# Designing a nanobody against a bacterial DUF309 domain-containing protein

Target sequence: MSIHNPDRKRYTTIPFPARKFIPGKSIHPDRDPHGSHIPSLPKLDKDLHQDNWMNSQHYLYAVDLFNFGFWWEAHEVLEKIWVHSGKKSSTAIFIQGLIQIAAALLKDSQNISQGAKNLQSKGLPKLKSQSGVYLGIDVGQFVSEIERYFSGEVMDLPEIILQEKVEDI

Starting nanobody, numbered sequentially along the chain: EVQLQESGGGLVQAGGSLRLSCAASGSLSDFNIMGWYRQAPGKQREVVAVILMFGRIKYVDSVKGRFTISRDNAKNTVYLQMNSLKPEDTAVYYCNVVIGGRSNSNEWGKGTLVTVSS

This is the structural model for those sequences.
């Protein structure tokens, strides 16, 4: 398996940002009058939930961004979901875990190894707060992929694979 | 649409060198991850070398110290310098990039054959 799986599935048809935000080099999108880096998405009007995640264009696009190495942008979209979900729910804790893993992969891509390790150590327990298939993610499998990547056991980048069916507990 | 064109493949004796090139029709500043992959007959495609989003470079262990990946933004080109070639390096080599601004952003070249004779 390659370190970037070039055959990864897209869950949306929304174009990736034409210009990526580069921390420390680019003007932050909030401060750049030309700097909208996230395409227009449908209004975020429902909290993300185990029963509705397949209909969330924000969530599906964040997964696409994550799987194709747009980790800053994935982090941004997931933060909007996290803020909208009230920050205290079990869903919000899991989303915060995803945010922290995306940030860890971003730091890793910058060769900031200690920063990546610190973010991984914060994100993994939040993902592990759920089990089985949660928001379409096989949590055990995904956590194992993250751990194996950051330990150096494998070169393959972690991939979020969304499952349409909830597994029995 | 963005297209990738590999060149530089060929027949070389063991211990020799080749430089692969991959010309892209788009700006390299739009690329997020770019890399070289190879597929030997009867085997799965494997990663050889990648440049991650912010410049970290990773190599498969079997090519470390022998191969060097690089990019030239002015020419929209990604390179793989292959030195000290071994028969085990014989494969079709593919360029891959992830390109922003598109719904189907995962682009592959057509491949270039490298044959290393003993």
């Amino acid at each position: 398996m390659s370190i970037h799986n070039p055959d990864r599935k897209r869950y949306t048809t929304i174009p990736f940002p034409a210009r990526k935000f580069i921390p420390g080099k680019s003007i932050h999108p909030d401060r750049d009058p030309h700097g909208s880096h996230i395409p227009s998405l449908p209004k975020l009007d429902k909290d993300l939930h185990q029963d509705n995640w397949m209909n969330s264009q924000h969530y599906l696009y964040a997964v696409d961004l994550f799987n194709f190495g747009f980790w800053w942008e994935a982090h941004e979209v997931l933060e909007k979901i996290w803020v909208h979900s009230g920050k205290k729910s079990s869903t919000a804790i899991f989303i915060q875990g995803l945010i922290q893993i995306a940030a860890a992969l971003l730091k890793d891509s910058q060769n900031i190894s200690q920063g990546a390790k610190n973010l991984q150590s914060k994100g993994l327990p939040k993902l592990k707060s759920q089990s089985g298939v949660y928001l379409g993610i096989d949590v055990g499998q995904f956590v194992s992929e993250i751990e194996r990547y950051f330990s150096g056991e494998v070169m393959d980048l972690p991939e979020i694979i969304l499952q349409e069916k909830v597994e029995d507990i | 649409e963005v297209q990738l064109q590999e060149s530089g493949g060929g027949l070389v004796q063991a211990g020799g060198s080749l430089r692969l090139s991959c010309a892209a029709s788009g700006s390299l500043s739009d690329f997020n991850i770019m890399g070289w992959y190879r597929q030997a007959p009867g085997k799965q495609r494997e990663v050889v070398a990648v440049i991650l989003m912010f410049g970290r470079i990773k190599y498969v262990d079997s090519v470390k110290g022998r191969f060097t990946i690089s990019r030239d933004n002015a020419k929209n080109t990604v390179y793989l310098q292959m030195n000290s070639l071994k028969p085990e390096d014989t494969a079709v080599y593919y360029c891959n990039v992830v390109i922003g601004g598109r719904s189907n952003s995962n682009e592959w070249g057509k491949g270039t054959l490298v044959t290393v004779s003993s």

Every structure and binding outcome here comes from a predictive model, and none has been measured.

## Round 1: Ser29Ala, Phe54Met, Val98Tyr

The starting nanobody is the first template. Its Ser29 in CDR1 grazes target Lys20, and Val98 in CDR3 rests on target Phe68 and Phe70. Phe54 in CDR2 lies against target Ile22, Pro23, Leu106, Ser109 and Gln110.

The variant ranks far lower, with no reliable pose. Losing a well-surrounded ring may cost packing, though the bulky tyrosine could also be responsible.

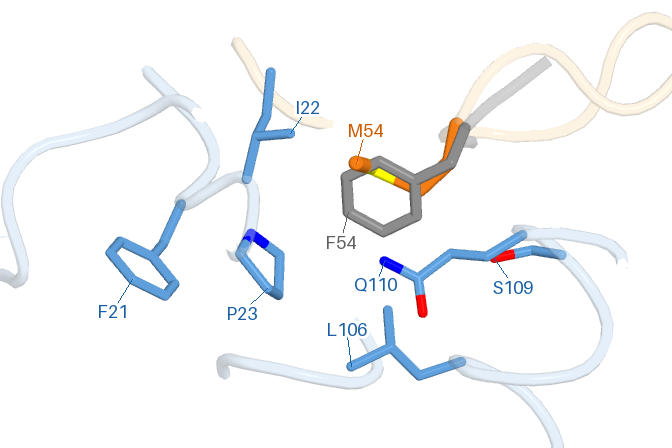
Phe54Met overlaid on the template's pose, with the old side chain gray, the new one orange, and target residues including Ile22 and Leu106 blue. Here and below, any dashes link polar atoms that lie close in one sampled model; the text goes by what most predictions agree on, which may be fewer bonds.

## Round 2: Leu52Ile, Asn96Lys, Asn104Pro

Leu52 in CDR2 sits against target Ser109. In CDR3, Asn96 brushes target Pro6, and Asn104 has no lasting partner.

This design is predicted to bind better and becomes the template. The pose shifts and Ile52 meets target Leu157, while Lys96 and Pro104 make no steady contact. The hydrophobic pairing may help, as may a loop stiffened by proline.

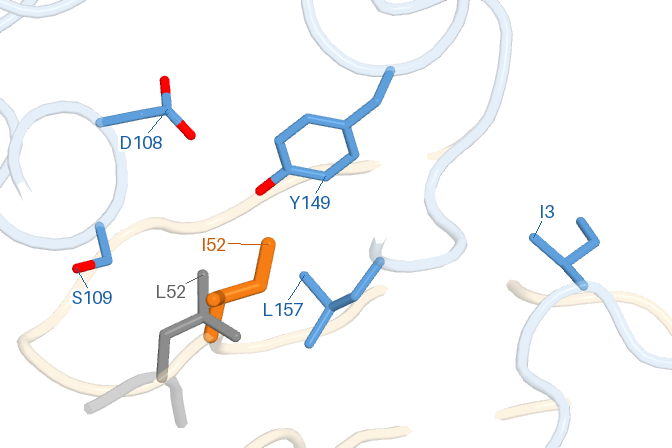
Leu52Ile with target Ser109 and Leu157.

## Round 3: Lys58Ile, Tyr59Trp

In CDR2, Lys58 lies along target Tyr149 and Met155, and Tyr59 just reaches that methionine.

The pair is computed to be strongly unfavorable, and the model cannot place the nanobody with confidence. A branched isoleucine may lack lysine's reach, or tryptophan may be too large.

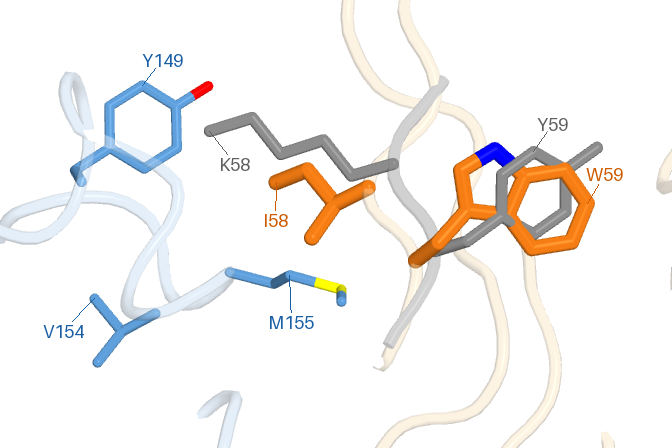
Lys58Ile and Tyr59Trp overlaid on the template's pose, near target Tyr149 and Met155.

## Round 4: Arg56Lys, Ser105His

Arg56 in CDR2 forms a salt bridge with target Asp108 and a backbone hydrogen bond with target Ser109. Ser105 in CDR3 has no regular contact.

The design ranks higher, so both replacements join the template. Lys56 keeps those interactions, His105 finds no steady partner, and the nanobody's Pro104 now meets target Phe68. A subtle adjustment of CDR3 may explain the gain.

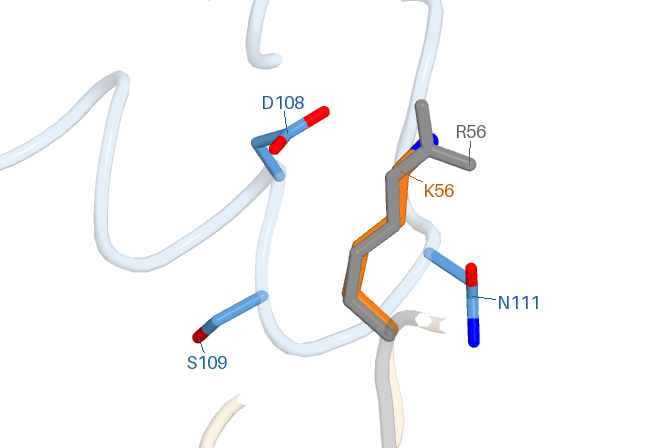
Arg56Lys with target Asp108 and Ser109.

## Round 5: Met53Phe, Gly100Glu, Gly101Phe

Met53 in CDR2 nestles against target Lys20, Gly69 and Trp71. In CDR3, Gly100 skims target Lys20, and Gly101 lightly touches a patch including target Phe16 and Phe70.

Predicted binding is much worse, and no dependable pose emerges. A rigid ring may not fit where methionine bends, and replacing both glycines could strain the loop.

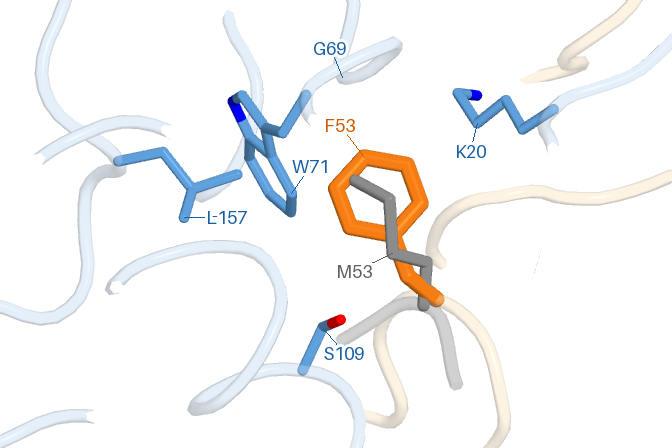
Met53Phe with target Lys20, Gly69 and Trp71.

## Round 6: Gly100Leu, Arg102Ser, Ser103Pro

All three sit in CDR3. Gly100 grazes target Lys20, Arg102 skims target Pro15 through Ala18, and Ser103 has no lasting contact.

The variant ranks far below the template, its placement uncertain. With so little contact to lose, the cause may be loop shape, which proline restricts.

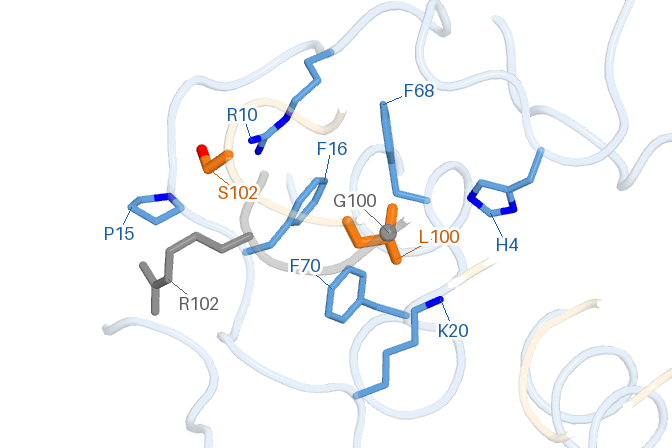
Gly100Leu and Arg102Ser with target Phe16, Lys20 and Phe68.

## Round 7: Val98Leu, Ser103Pro

Neither Val98 nor Ser103 in CDR3 consistently touches the target in this template.

The nanobody is predicted to bind far worse and has no clear pose. Pro103 is shared with the previous round, which makes it a suspect without clearing Leu98.

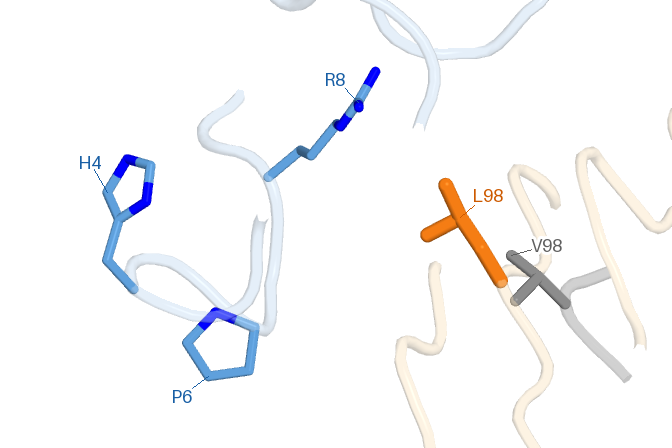
Val98Leu with target His4, Pro6 and Arg8.

## Round 8: Ile33Leu, Val50Leu, Lys96Ser

Ile33 in CDR1 contacts target Leu157, Val50 in CDR2 contacts target Met155, and Lys96 in CDR3 brushes target His4.

These replacements are computed to be highly unfavorable, leaving the pose unresolved. Both leucines remain hydrophobic but move the side-chain branch away from the backbone, so shape may matter here.

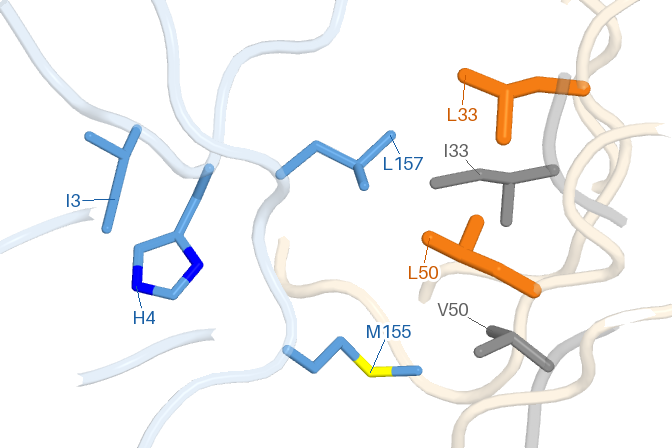
Ile33Leu and Val50Leu with target Met155 and Leu157.

## Round 9: Asn32Asp, Gly100Leu, Arg102Ser

Asn32 in CDR1 hydrogen-bonds to target Lys20 and the backbone of target Phe68. In CDR3, Gly100 and Arg102 only skim the surface, near target Lys20 and Phe16 respectively.

The combination ranks higher and becomes the template. Asp32 forms a salt bridge with target Lys20, Leu100 packs against target Pro6 and Phe68, and Ser102 stays peripheral. Both charge pairing and added hydrophobic contact plausibly contribute. Leu100 and Ser102 also appeared in round 6, which casts more suspicion on Pro103, although Asp32 could be compensating here.

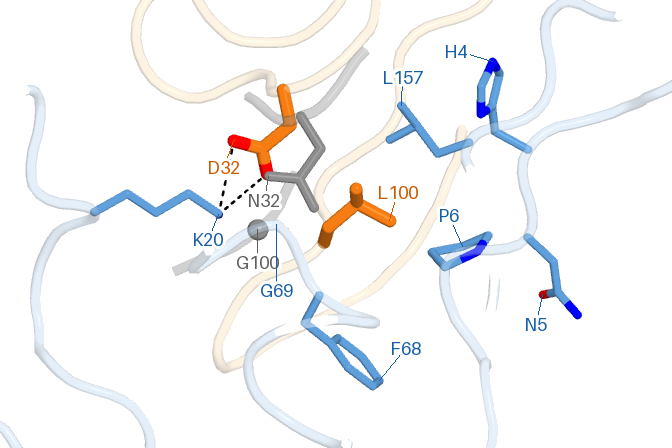
Gly100Leu and Asn32Asp with target Pro6, Lys20 and Phe68.

## Round 10: Ile33Phe, Phe54Tyr, Gly101Val

The nanobody's Ile33 now rests on target His4, and Phe54 sits among target Lys20, Ile22, Leu106, Ser109 and Gln110. Gly101 grazes target Phe16, Phe68 and Phe70.

The ranking drops sharply, with no trustworthy pose. Each replacement adds bulk, so crowding is possible, and tyrosine's hydroxyl may lack a partner.

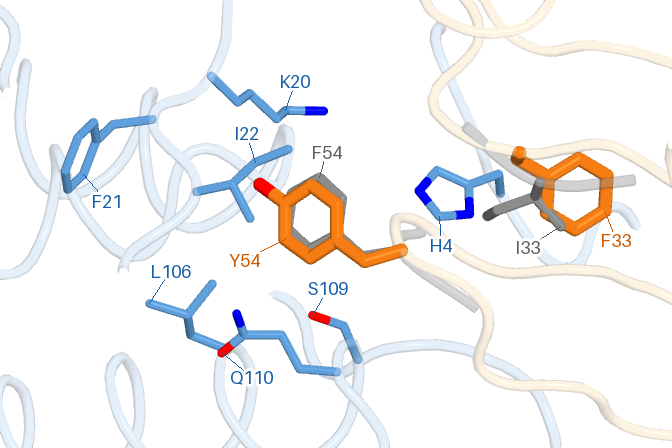
Phe54Tyr and Ile33Phe with target His4, Ile22 and Leu106.

## Round 11: Ile33Thr, Tyr59Phe, Pro104Val

Ile33 contacts target His4, Tyr59 brushes target Met155, and Pro104 in CDR3 lies against target Pro6 and Phe68.

Much weaker binding is predicted, and the model settles on no pose. Valine may release a loop that proline held in place, while threonine offers less nonpolar surface than isoleucine.

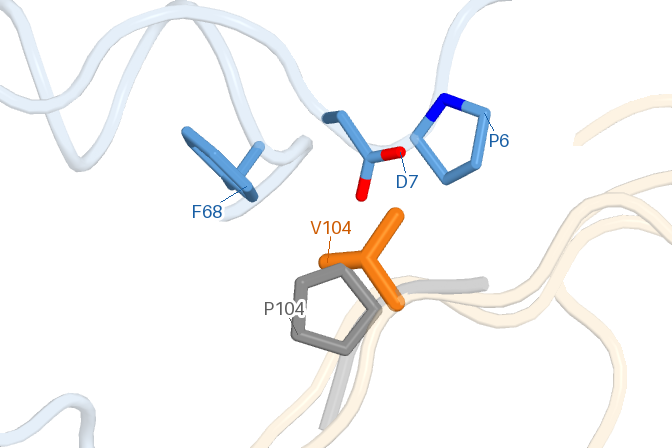
Pro104Val overlaid on the template's pose, near target Pro6 and Phe68.

## Round 12: Met53Arg, Gly55Ala, Leu100Tyr

Met53 touches target Lys20, Gly69, Trp71 and Leu157. The backbone of Gly55 in CDR2 hydrogen-bonds to target Ser109 and Asn111, and Leu100 covers target Pro6 and Phe68.

This variant ranks lower. Ala55 keeps the backbone bonds, and Tyr100 trades target Phe68 for contacts with target Arg8, Asp156 and Leu157. Arg53 brings a positive charge close to target Lys20, while the nanobody's Phe54 loses that lysine and target Leu106. Repulsion and loosened packing may outweigh the new contacts.

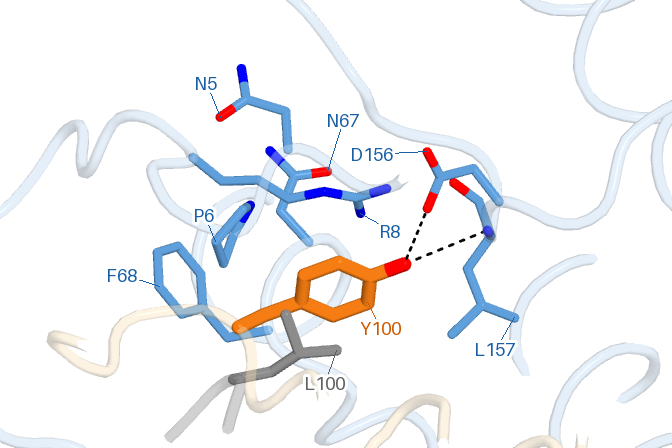
Leu100Tyr with target Pro6, Arg8, Phe68 and Asp156.

## Round 13: Ile52Ala, Phe54Asn, Ile99Thr

Ile52 meets target Leu157, Phe54 occupies its site by target Ile22 and Leu106, and Ile99 in CDR3 grazes target Pro6.

The set is computed to be very unfavorable and yields no convincing pose. Stripping hydrophobic surface from CDR2 is a likely cause.

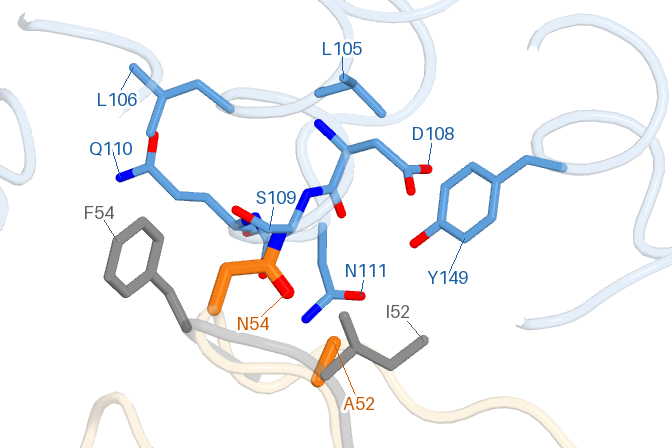
Phe54Asn and Ile52Ala overlaid on the template's pose, near target Leu106, Ser109 and Tyr149.

## Round 14: Lys56Asn, Ser102Tyr

Lys56 pairs with target Asp108 and contacts target Ser109, while Ser102 brushes target Phe16.

The design is predicted to bind much worse. Asn56 hydrogen-bonds to target Asp108 but cannot form a salt bridge, and Tyr102 remains peripheral. The nanobody's Gly55 and Lys58 also lose hydrogen bonds to the target. The positive charge at position 56 probably helps anchor CDR2.

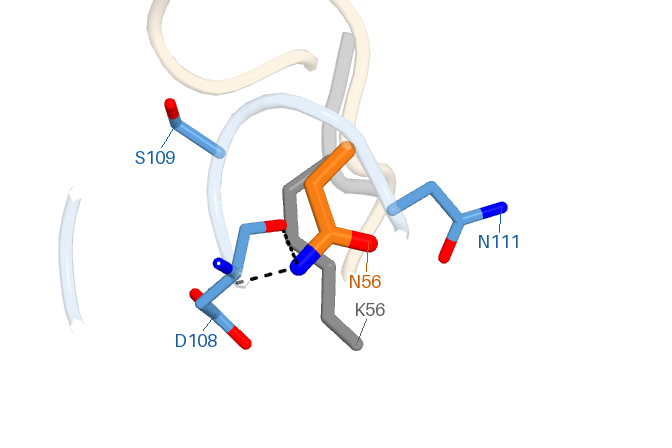
Lys56Asn with target Asp108, Ser109 and Asn111.

## Round 15: Met53Arg, Gly55Gln, Ile99Asn

Met53 lies by target Lys20 and Trp71, Gly55 bonds through its backbone to target Ser109 and Asn111, and Ile99 skims target Pro6.

The result ranks far lower. Arg53 again approaches target Lys20, and Phe54 loses the same packing as in round 12. Gln55 touches target Gln110 but gives up the backbone bonds that alanine kept, which may explain the steeper fall. Asn99 stays marginal.

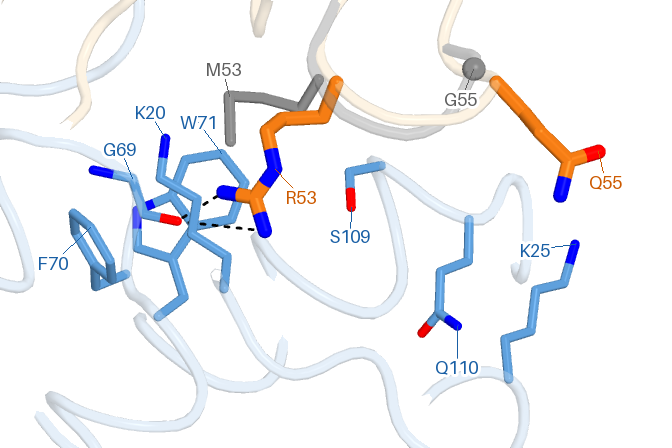
Met53Arg and Gly55Gln with target Lys20, Trp71 and Gln110.

## Round 16: Phe54Leu, Val98Thr, Gly101Asp

Phe54 spans target Lys20, Ile22, Leu106, Ser109 and Gln110. Val98 rests on target Pro6, and Gly101 grazes target Phe16, Phe68 and Phe70.

The variant is predicted to bind worse. Leu54 no longer packs against target Lys20 or Leu106, Thr98 only brushes the target, and Asp101 sits beside aromatic rings. Thinner hydrophobic packing is a plausible reason.

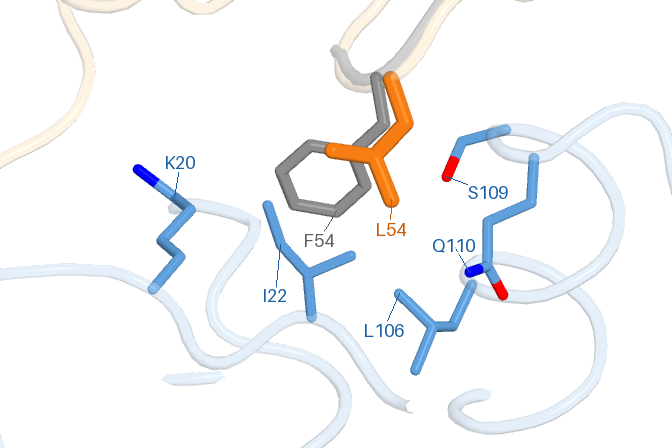
Phe54Leu with target Lys20, Ile22 and Leu106.

## The final design

The best design is the template from round 9, carrying Asn32Asp, Leu52Ile, Arg56Lys, Asn96Lys, Gly100Leu, Arg102Ser, Asn104Pro and Ser105His. It ranks far above the start, and its predicted interface is moderately confident.

Final sequence: EVQLQESGGGLVQAGGSLRLSCAASGSLSDFDIMGWYRQAPGKQREVVAVIIMFGKIKYVDSVKGRFTISRDNAKNTVYLQMNSLKPEDTAVYYCKVVILGSSPHNEWGKGTLVTVSS

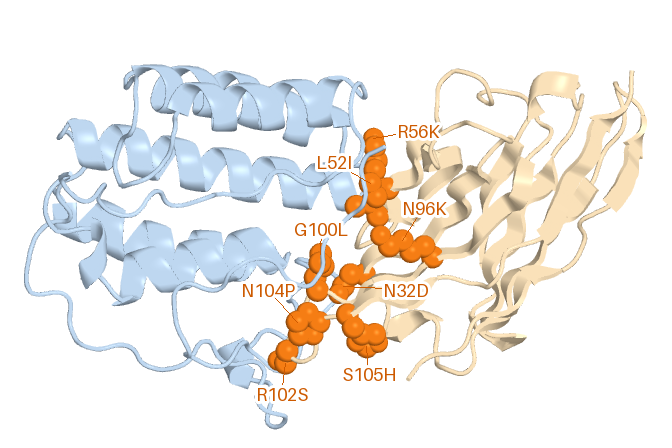
The final complex, with the target pale blue, the nanobody pale orange and side chains that differ from the start as orange spheres.

## What this target wants from a binder

Replacements always came in groups, so preferences at single positions are inferences. The predictions favor a CDR2 with a hydrophobic center: Ile52 against target Leu157, flexible Met53 by target Trp71, and the Phe54 ring against target Ile22 and Leu106. Beside them, Gly55 supplies backbone hydrogen bonds, and the long Lys58 lies along target Tyr149 and Met155.

They also favor complementary charges, with an acid at nanobody position 32 for target Lys20 and a base at position 56 for target Asp108. In CDR3, nonpolar Val98, Leu100 and Pro104 suit the patch formed by target Pro6 and Phe68.

The modelled outcomes argue against arginine at nanobody position 53, a neutral residue at 56, glutamine at 55 and proline at 103. Every variant that replaces Ile33, Phe54, Val98 or Gly101 ranks lower, so the predictions favor keeping them.